# Designing a minibinder for endoribonuclease YbeY

The target is endoribonuclease YbeY from Candidatus Azambacteria.

Target sequence: MKESVIVDVRNFTRRNAYVPAVKRAIAAALLLCGKKGMYEVSVAIVGNAQMRSLKQEWKGESTVTDVLSFPFSDFQEMKGARTQRVAESLGEIVICAPYAERQAKELGISVKDNMITLAAHGAIHLCGIDHEISEREYEKTLAIQKKVLQIVTKRVNI

Starting binder: MKTLKEKVKEAIRESRAKGLPPIDAFKAVIDVVEDHAKENGIPPPELAYIALQRALKALGGSNVESVEEYQKMRELADDLVHRLIDERRRLQ

Folding the sequences together gives this model.
Amino acid sequence: MKESVIVDVRNFTRRNAYVPAVKRAIAAALLLCGKKGMYEVSVAIVGNAQMRSLKQEWKGESTVTDVLSFPFSDFQEMKGARTQRVAESLGEIVICAPYAERQAKELGISVKDNMITLAAHGAIHLCGIDHEISEREYEKTLAIQKKVLQIVTKRVNI
Amino acid sequence: MKTLKEKVKEAIRESRAKGLPPIDAFKAVIDVVEDHAKENGIPPPELAYIALQRALKALGGSNVESVEEYQKMRELADDLVHRLIDERRRLQ
Repeated sequence: MKESVIVDVRNFTRRNAYVPAVKRAIAAALLLCGKKGMYEVSVAIVGNAQMRSLKQEWKGESTVTDVLSFPFSDFQEMKGARTQRVAESLGEIVICAPYAERQAKELGISVKDNMITLAAHGAIHLCGIDHEISEREYEKTLAIQKKVLQIVTKRVNI
Repeated sequence: MKTLKEKVKEAIRESRAKGLPPIDAFKAVIDVVEDHAKENGIPPPELAYIALQRALKALGGSNVESVEEYQKMRELADDLVHRLIDERRRLQ
């Protein structure tokens, strides 16, 4: 297959990050967003304090989410000449594991399912889909997230 | 006062102005991260990871001649992050 996604995941916490599921979620989300070709995404799994610190240092924003995306487009001026030898970078995703765990409990879903959903959400943002721009993009985001969850969990409704 | 993000961007610009090969430009970024630690205390390894990943992609992605060269740059980044994690553990 000529289309592939390289997903590097680094877990900075003592919590289960469900790394295989996170990788599959990102790959599925990118494909559903129409990203065909060789791509690279990096993921960090962090705690609450580290999420706050990353957002302050890197984004300068006060808005808090359970997942933070760093599209490479905001680093675009640093990009060199292109070749076909390595995957194209889409950027980085940061997931806050303790937040995801609390959120899963509140929603009555498994932590694994929530991690899949958050990873997909981050990947959709790297594709340039911003659900805060329009209701249509919000609905597209939810549809992709739902489909990614079904793909990764291979869930069969009986 | 300059953030780690701004220092990394400057290191990349300066390395390109000098015509440095990607691996040497990336080593300059590693030096910037280490110098930041000396000036401001050891940065959270998570912050360094993001900064190094972004630099790796800017310098290494489409600019390198081979997958092996890119993997060497990734190893350098990984080594630094591990050192920062170990240093944090010693200070606790």

Every structure and outcome here is a model's prediction, not an experimental measurement.

## Arginine 54 to methionine

Does changing the binder's arginine 54 to methionine weaken or strengthen its association with the target?

Result: It is predicted to weaken it. Arg54, in the binder's third helix, lies against the target's Trp58, Phe70 and Phe75, hydrogen-bonds to the backbone of Phe70 and Pro71, and forms a salt bridge with Glu92. Methionine keeps the aromatic contacts and adds Phe72, but makes none of the polar bonds, which probably explains the loss. The starting binder remains the working design.

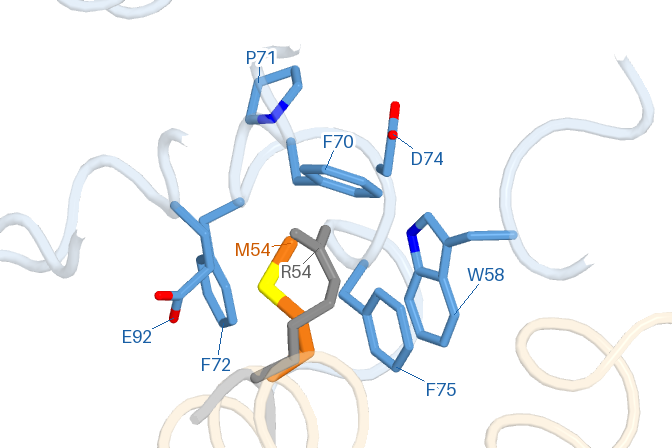
Arginine 54 to methionine near the target's Trp58, Phe70, Pro71, Phe75 and Glu92, with the old side chain gray, the new one orange and target residues blue. Only one of the repeated predictions is pictured each time, with dashes for its possible hydrogen bonds; the discussion ignores those that don't recur across predictions.

## Arginine 54 to leucine

What does changing the binder's arginine 54 to leucine do to affinity for the target?

Result: It lowers the predicted affinity. Leucine touches the target's Trp58, Phe72, Phe75 and Glu92, but loses Phe70, the backbone hydrogen bonds and the salt bridge. Hydrophobic contact alone seems insufficient here, and Arg54 stays.

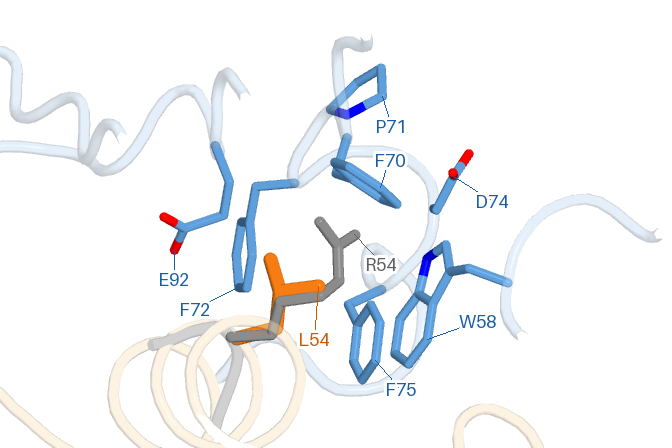
Arginine 54 to leucine, with the target's Trp58, Phe70, Phe72, Phe75 and Glu92.

## Lysine 5 to serine, isoleucine 12 to methionine, arginine 54 to serine

If the binder carried lysine 5 to serine, isoleucine 12 to methionine and arginine 54 to serine, would binding get stronger?

Result: No, it is expected to weaken. In the binder's first helix, Ser5 still meets the target's Trp58, and Met12 still meets Phe75 and Met78. Ser54 touches Phe75 and hydrogen-bonds to Glu92, but gives up arginine's other interactions. Position 54 is the likeliest culprit, though the changes are not separated. None is kept.

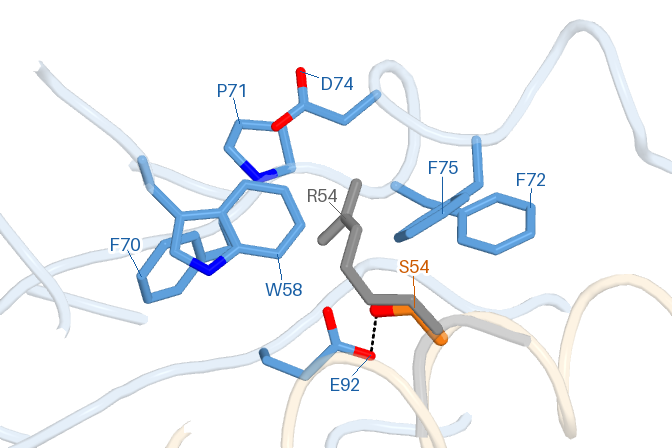
Arginine 54 to serine, with the target's Trp58, Phe70, Phe75 and Glu92.

## Alanine 51 to serine, alanine 58 to valine, isoleucine 85 to leucine

Do alanine 51 to serine, alanine 58 to valine and isoleucine 85 to leucine, made together in the binder, affect binding at all?

Result: Yes, they weaken it in the prediction. In the third helix, Ser51 only grazes the target's Trp58, as alanine did, while Val58 adds Phe72 to alanine's contacts with Phe75 and Met78. In the fourth helix, Leu85 keeps the contact with the target's Phe12. The binder's Ile50 loses touch with the target's Phe70, but the contacts do not clearly explain the outcome. The variant is dropped.

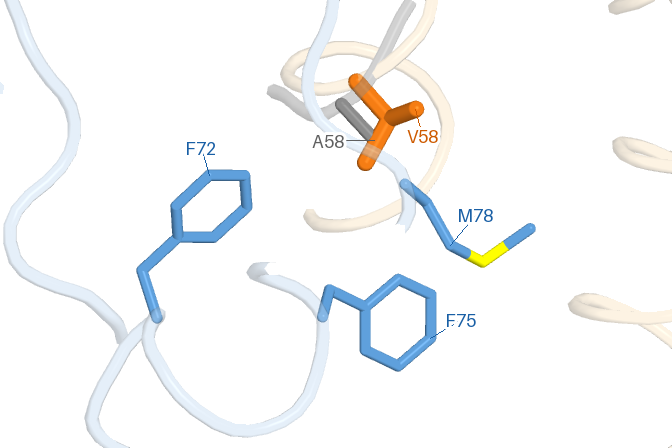
Alanine 58 to valine, with the target's Phe72, Phe75 and Met78.

## Arginine 16 to leucine

Gain, loss or no change from the binder's arginine 16 to leucine?

Result: A predicted loss. Arg16 reaches from the first helix to hydrogen-bond with the backbone of the target's Met78. Leucine has no side-chain donor and only brushes that residue, so the missing bond is a plausible cause. Arg16 stays.

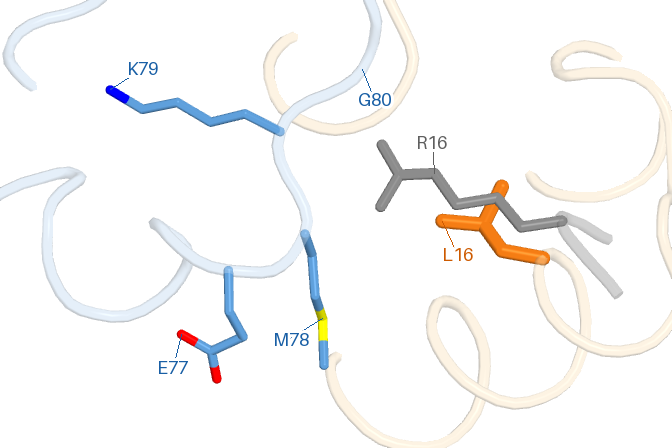
Arginine 16 to leucine, beside the target's Glu77, Met78, Lys79 and Gly80.

## Arginine 74 to lysine, histidine 82 to serine, isoleucine 85 to glutamate

True or false: a binder with arginine 74 to lysine, histidine 82 to serine and isoleucine 85 to glutamate would outperform the working design?

Result: True, it is predicted to bind better. All three sit in the fourth helix. Lys74 keeps arginine's salt bridge with the target's Asp8, though not the one with Glu40. Where His82 hardly reached the target's Arg10, Ser82 hydrogen-bonds to it. Glu85 adds a salt bridge to Arg10 while preserving isoleucine's contact with Phe12.

Giving that positive side chain more polar partners probably helps, although no single change can take the credit. All three enter the working design.

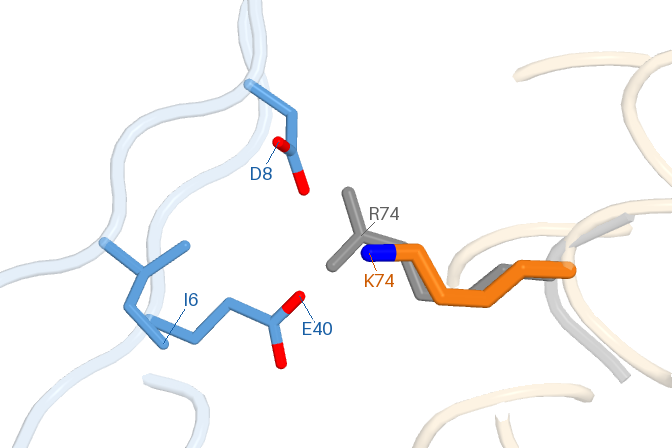
Arginine 74 to lysine, with the target's Ile6, Asp8 and Glu40.

## Valine 67 to glutamine

Does the binder's valine 67 to glutamine weaken or strengthen the association?

Result: Neither, according to the model. Val67, in the fourth helix, has no consistent contact with the target. Glutamine reaches the target's Val86, but this apparently peripheral contact brings no clear benefit. Valine stays.

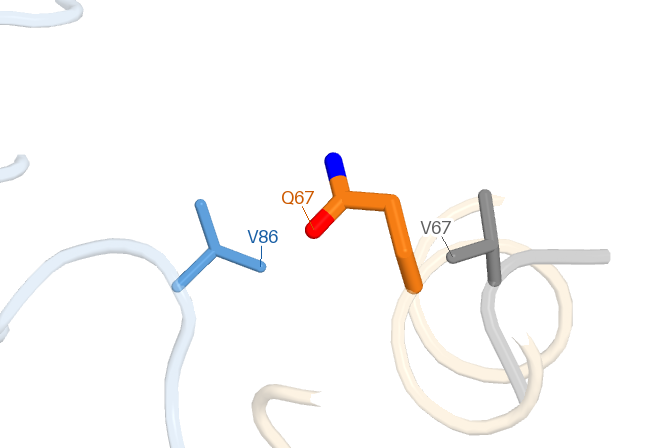
Valine 67 to glutamine, near the target's Val86.

## Glutamate 46 to glutamine

What does the binder's glutamate 46 to glutamine do to affinity?

Result: The computed affinity falls. Glu46, early in the third helix, rests against the target's Phe12, Val46 and Gln50. Glutamine keeps these, adds Leu54 and hydrogen-bonds to the backbone of Gln50. Elsewhere, the binder's Lys57 loses its salt bridge with the target's Glu92, and the binder's Glu85 leaves the target's Phe12. The local contacts do not explain the decline, a reminder that extra contacts need not improve a design. Glu46 stays.

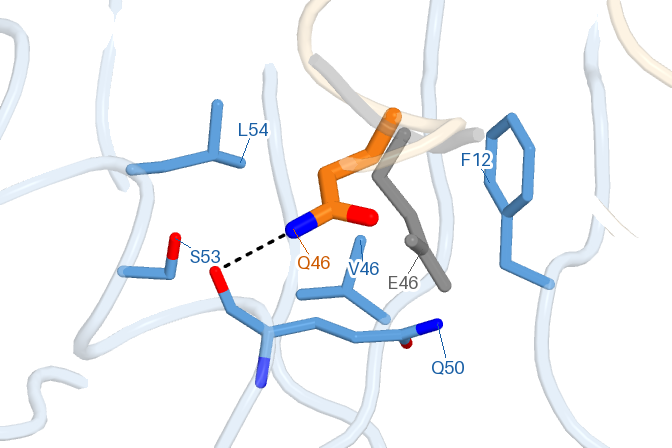
Glutamate 46 to glutamine, with the target's Phe12, Val46, Gln50 and Leu54.

## Glutamine 53 to arginine

If the binder carried glutamine 53 to arginine, would binding get stronger?

Result: Yes, it is predicted to get stronger. Gln53, in the third helix, lies against the target's Ser42 and Glu92 and hydrogen-bonds to Ser42. Arginine keeps both neighbors and trades the hydrogen bond for a salt bridge with Asp8. A long, flexible side chain may fit these target strands better; the new bridge does not prove that charge is responsible. Arg53 joins the working design.

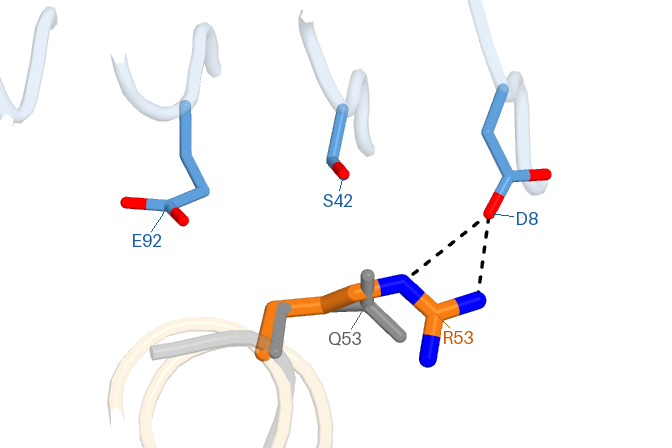
Glutamine 53 to arginine, with the target's Asp8, Ser42 and Glu92.

## Lysine 57 to alanine

Does the binder's lysine 57 to alanine do anything to binding?

Result: Yes, it strengthens the modelled binding. In the working design, Lys57 extends from the third helix to the target's Glu40, Phe72 and Ser89 and hydrogen-bonds to Ser42. Alanine retains only Phe72, and the binder's Asp78 also loses its salt bridge with the target's Arg10.

The contacts therefore do not explain the gain. Alanine favors helices, and it may relieve crowding or charge repulsion beside the binder's Arg53, one turn away. Ala57 is carried forward.

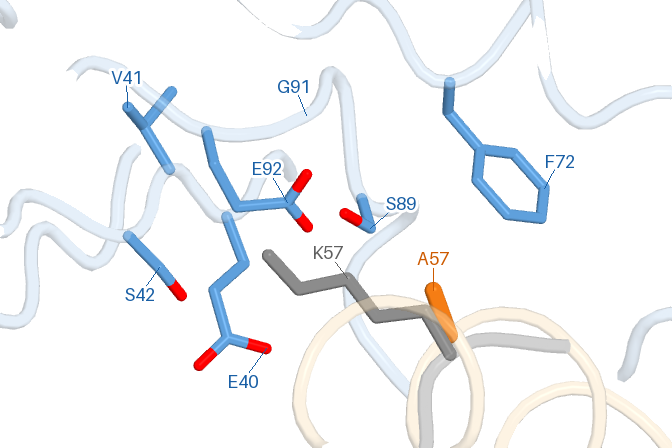
Lysine 57 to alanine, with the target's Glu40, Ser42, Phe72 and Ser89.

## Glycine 61 to alanine

Gain, loss or no change from the binder's glycine 61 to alanine?

Result: Essentially no change is predicted. Gly61 ends the third helix and makes a backbone hydrogen bond with the target's Thr83. With alanine, that bond gives way to light contacts with Arg82, Thr83 and Val86. The exchange appears roughly even, and glycine stays.

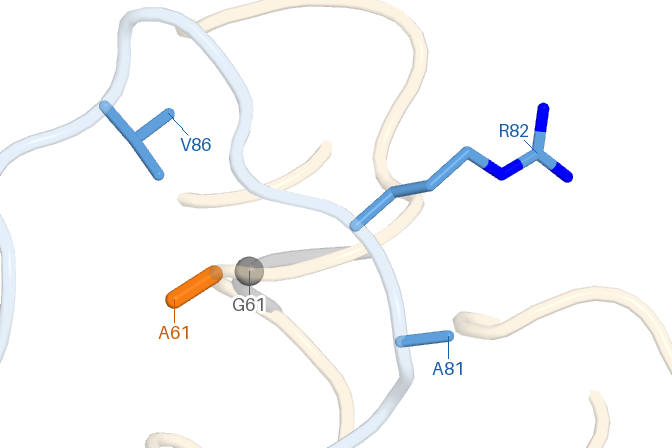
Glycine 61 to alanine, near the target's Ala81, Arg82 and Val86.

## Valine 67 to glutamine, with Arg53 and Ala57 present

True or false: with Arg53 and Ala57 in the binder, valine 67 to glutamine would outperform the working design?

Result: False, the two are predicted to roughly tie. Val67 now skims the target's Arg85, and glutamine skims both Arg85 and Val86. Such glancing contacts seem to matter little, so valine remains.

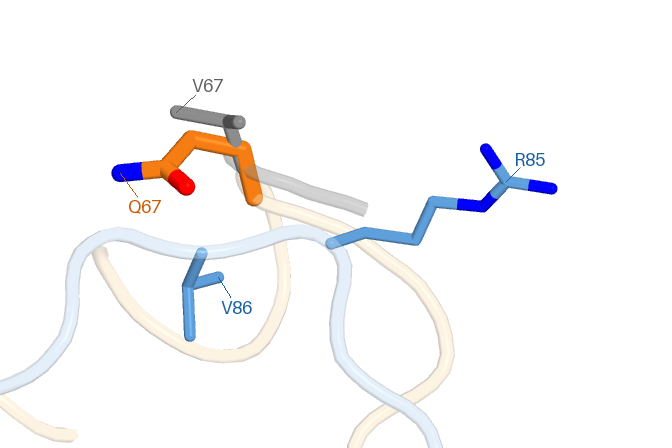
Valine 67 to glutamine, near the target's Arg85 and Val86.

## Arginine 13 to glutamine

Does the binder's arginine 13 to glutamine weaken or strengthen the association?

Result: It is expected to do neither. Both side chains lie against the target's Met78 from the first helix, suggesting that this contact needs no positive charge. Arg13 is retained.

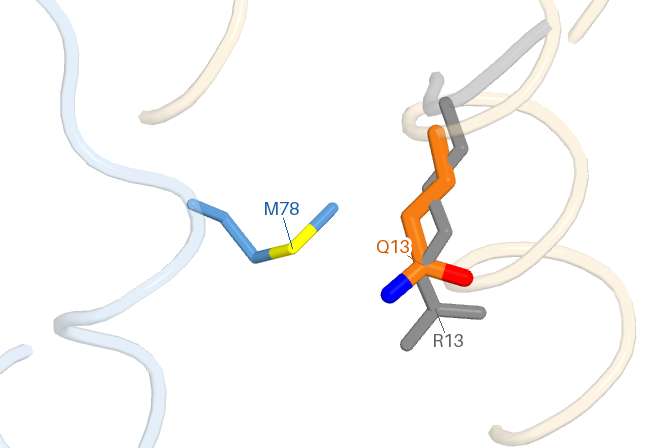
Arginine 13 to glutamine, beside the target's Met78.

## Lysine 5 to arginine, glutamate 46 to tryptophan, glycine 61 to threonine

What do the binder's lysine 5 to arginine, glutamate 46 to tryptophan and glycine 61 to threonine together do to affinity?

Result: They leave the predicted affinity about the same. Arg5 meets the target's Trp58, as lysine did. Trp46 keeps Phe12 and Gln50, swaps Val46 for Leu54, and hydrogen-bonds to the backbone of Gln50. Thr61 loses glycine's backbone bond and only lightly touches the target's Thr83, Val86 and Ala87.

Opposing effects may cancel, but the tie cautions against assuming that position 46 must be acidic. None of these changes is kept.

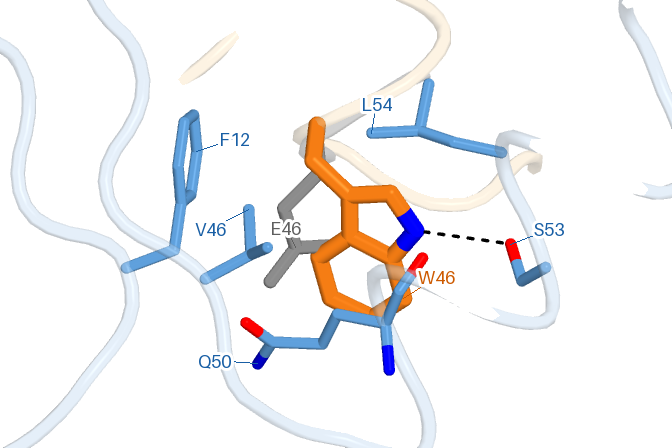
Glutamate 46 to tryptophan, with the target's Phe12, Val46, Gln50 and Leu54.

## Isoleucine 23 to leucine

If the binder carried isoleucine 23 to leucine, would binding get stronger?

Result: No, predicted binding stays about the same. This position is in the second helix, and neither residue makes lasting contact with the target. A conservative swap away from the interface presumably has little to alter. Ile23 stays.

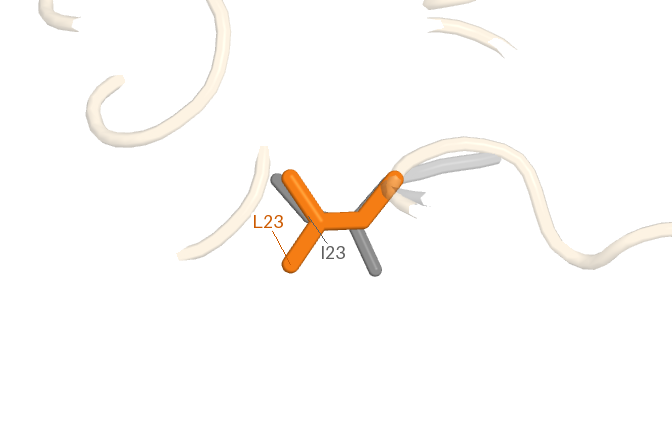
Isoleucine 23 to leucine, with no target residue close enough to be drawn.

## Arginine 53 to methionine

Does the binder's arginine 53 to methionine affect binding at all?

Result: Not really, it is computed to be neutral. In the working design, Arg53 now hydrogen-bonds to the target's Ser42 and no longer bridges to Asp8. Methionine loses that hydrogen bond but still lies against Ser42 and Glu92, while the binder's Asp78 regains its salt bridge with the target's Arg10. The tie suggests that fit matters more than charge here. Arg53 stays.

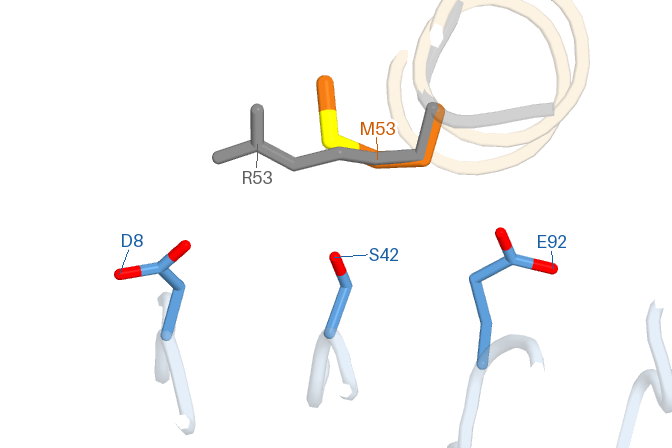
Arginine 53 to methionine, with the target's Asp8, Ser42 and Glu92.

## The final design

The best design carries glutamine 53 to arginine, lysine 57 to alanine, arginine 74 to lysine, histidine 82 to serine and isoleucine 85 to glutamate. It is predicted to bind far better than the starting binder, with a confidently modelled interface.

Final binder: MKTLKEKVKEAIRESRAKGLPPIDAFKAVIDVVEDHAKENGIPPPELAYIALRRALAALGGSNVESVEEYQKMKELADDLVSRLEDERRRLQ

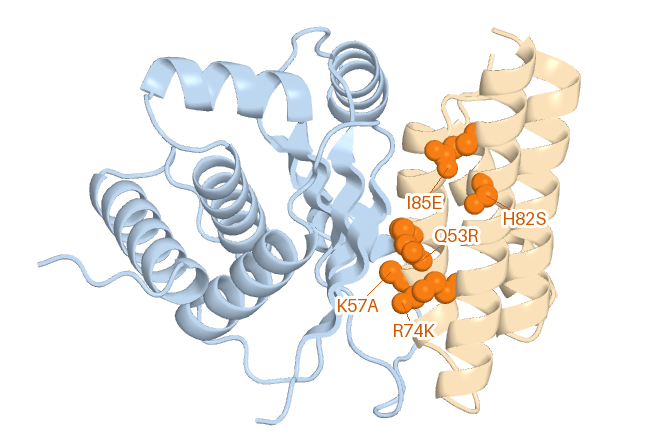
The final complex, with the target pale blue, the binder pale orange and the side chains that differ from the start as orange spheres.

## What this target wants from a binder

The predictions favor a third helix that combines hydrophobic contact with well-placed polar bonds. The binder's Leu47 and Ile50 cover the target's Leu54 and Trp58, and Tyr49 lies across Arg10, Phe12 and Ala44, though these binder positions were never varied. Position 54 favors arginine, which fits among the target's aromatic rings while bonding to its backbone and Glu92. Position 53 suits a long side chain, arginine or methionine, and position 57 favors alanine over lysine.

On one flank, the binder's Lys9, Ile12 and Ala58 meet the target's Phe75 and Met78, and Arg16 donates a hydrogen bond to the backbone of Met78. On the other, the predictions favor Lys74, Ser82 and Glu85 as a set. In the final model, Lys74 pairs with the target's Asp8 and Glu40, while Ser82 and Glu85 engage Arg10.

The predictions argue against methionine or leucine at binder position 54, leucine at 16 and glutamine at 46. The changes tried at positions 13, 23, 61 and 67 offer no clear gain.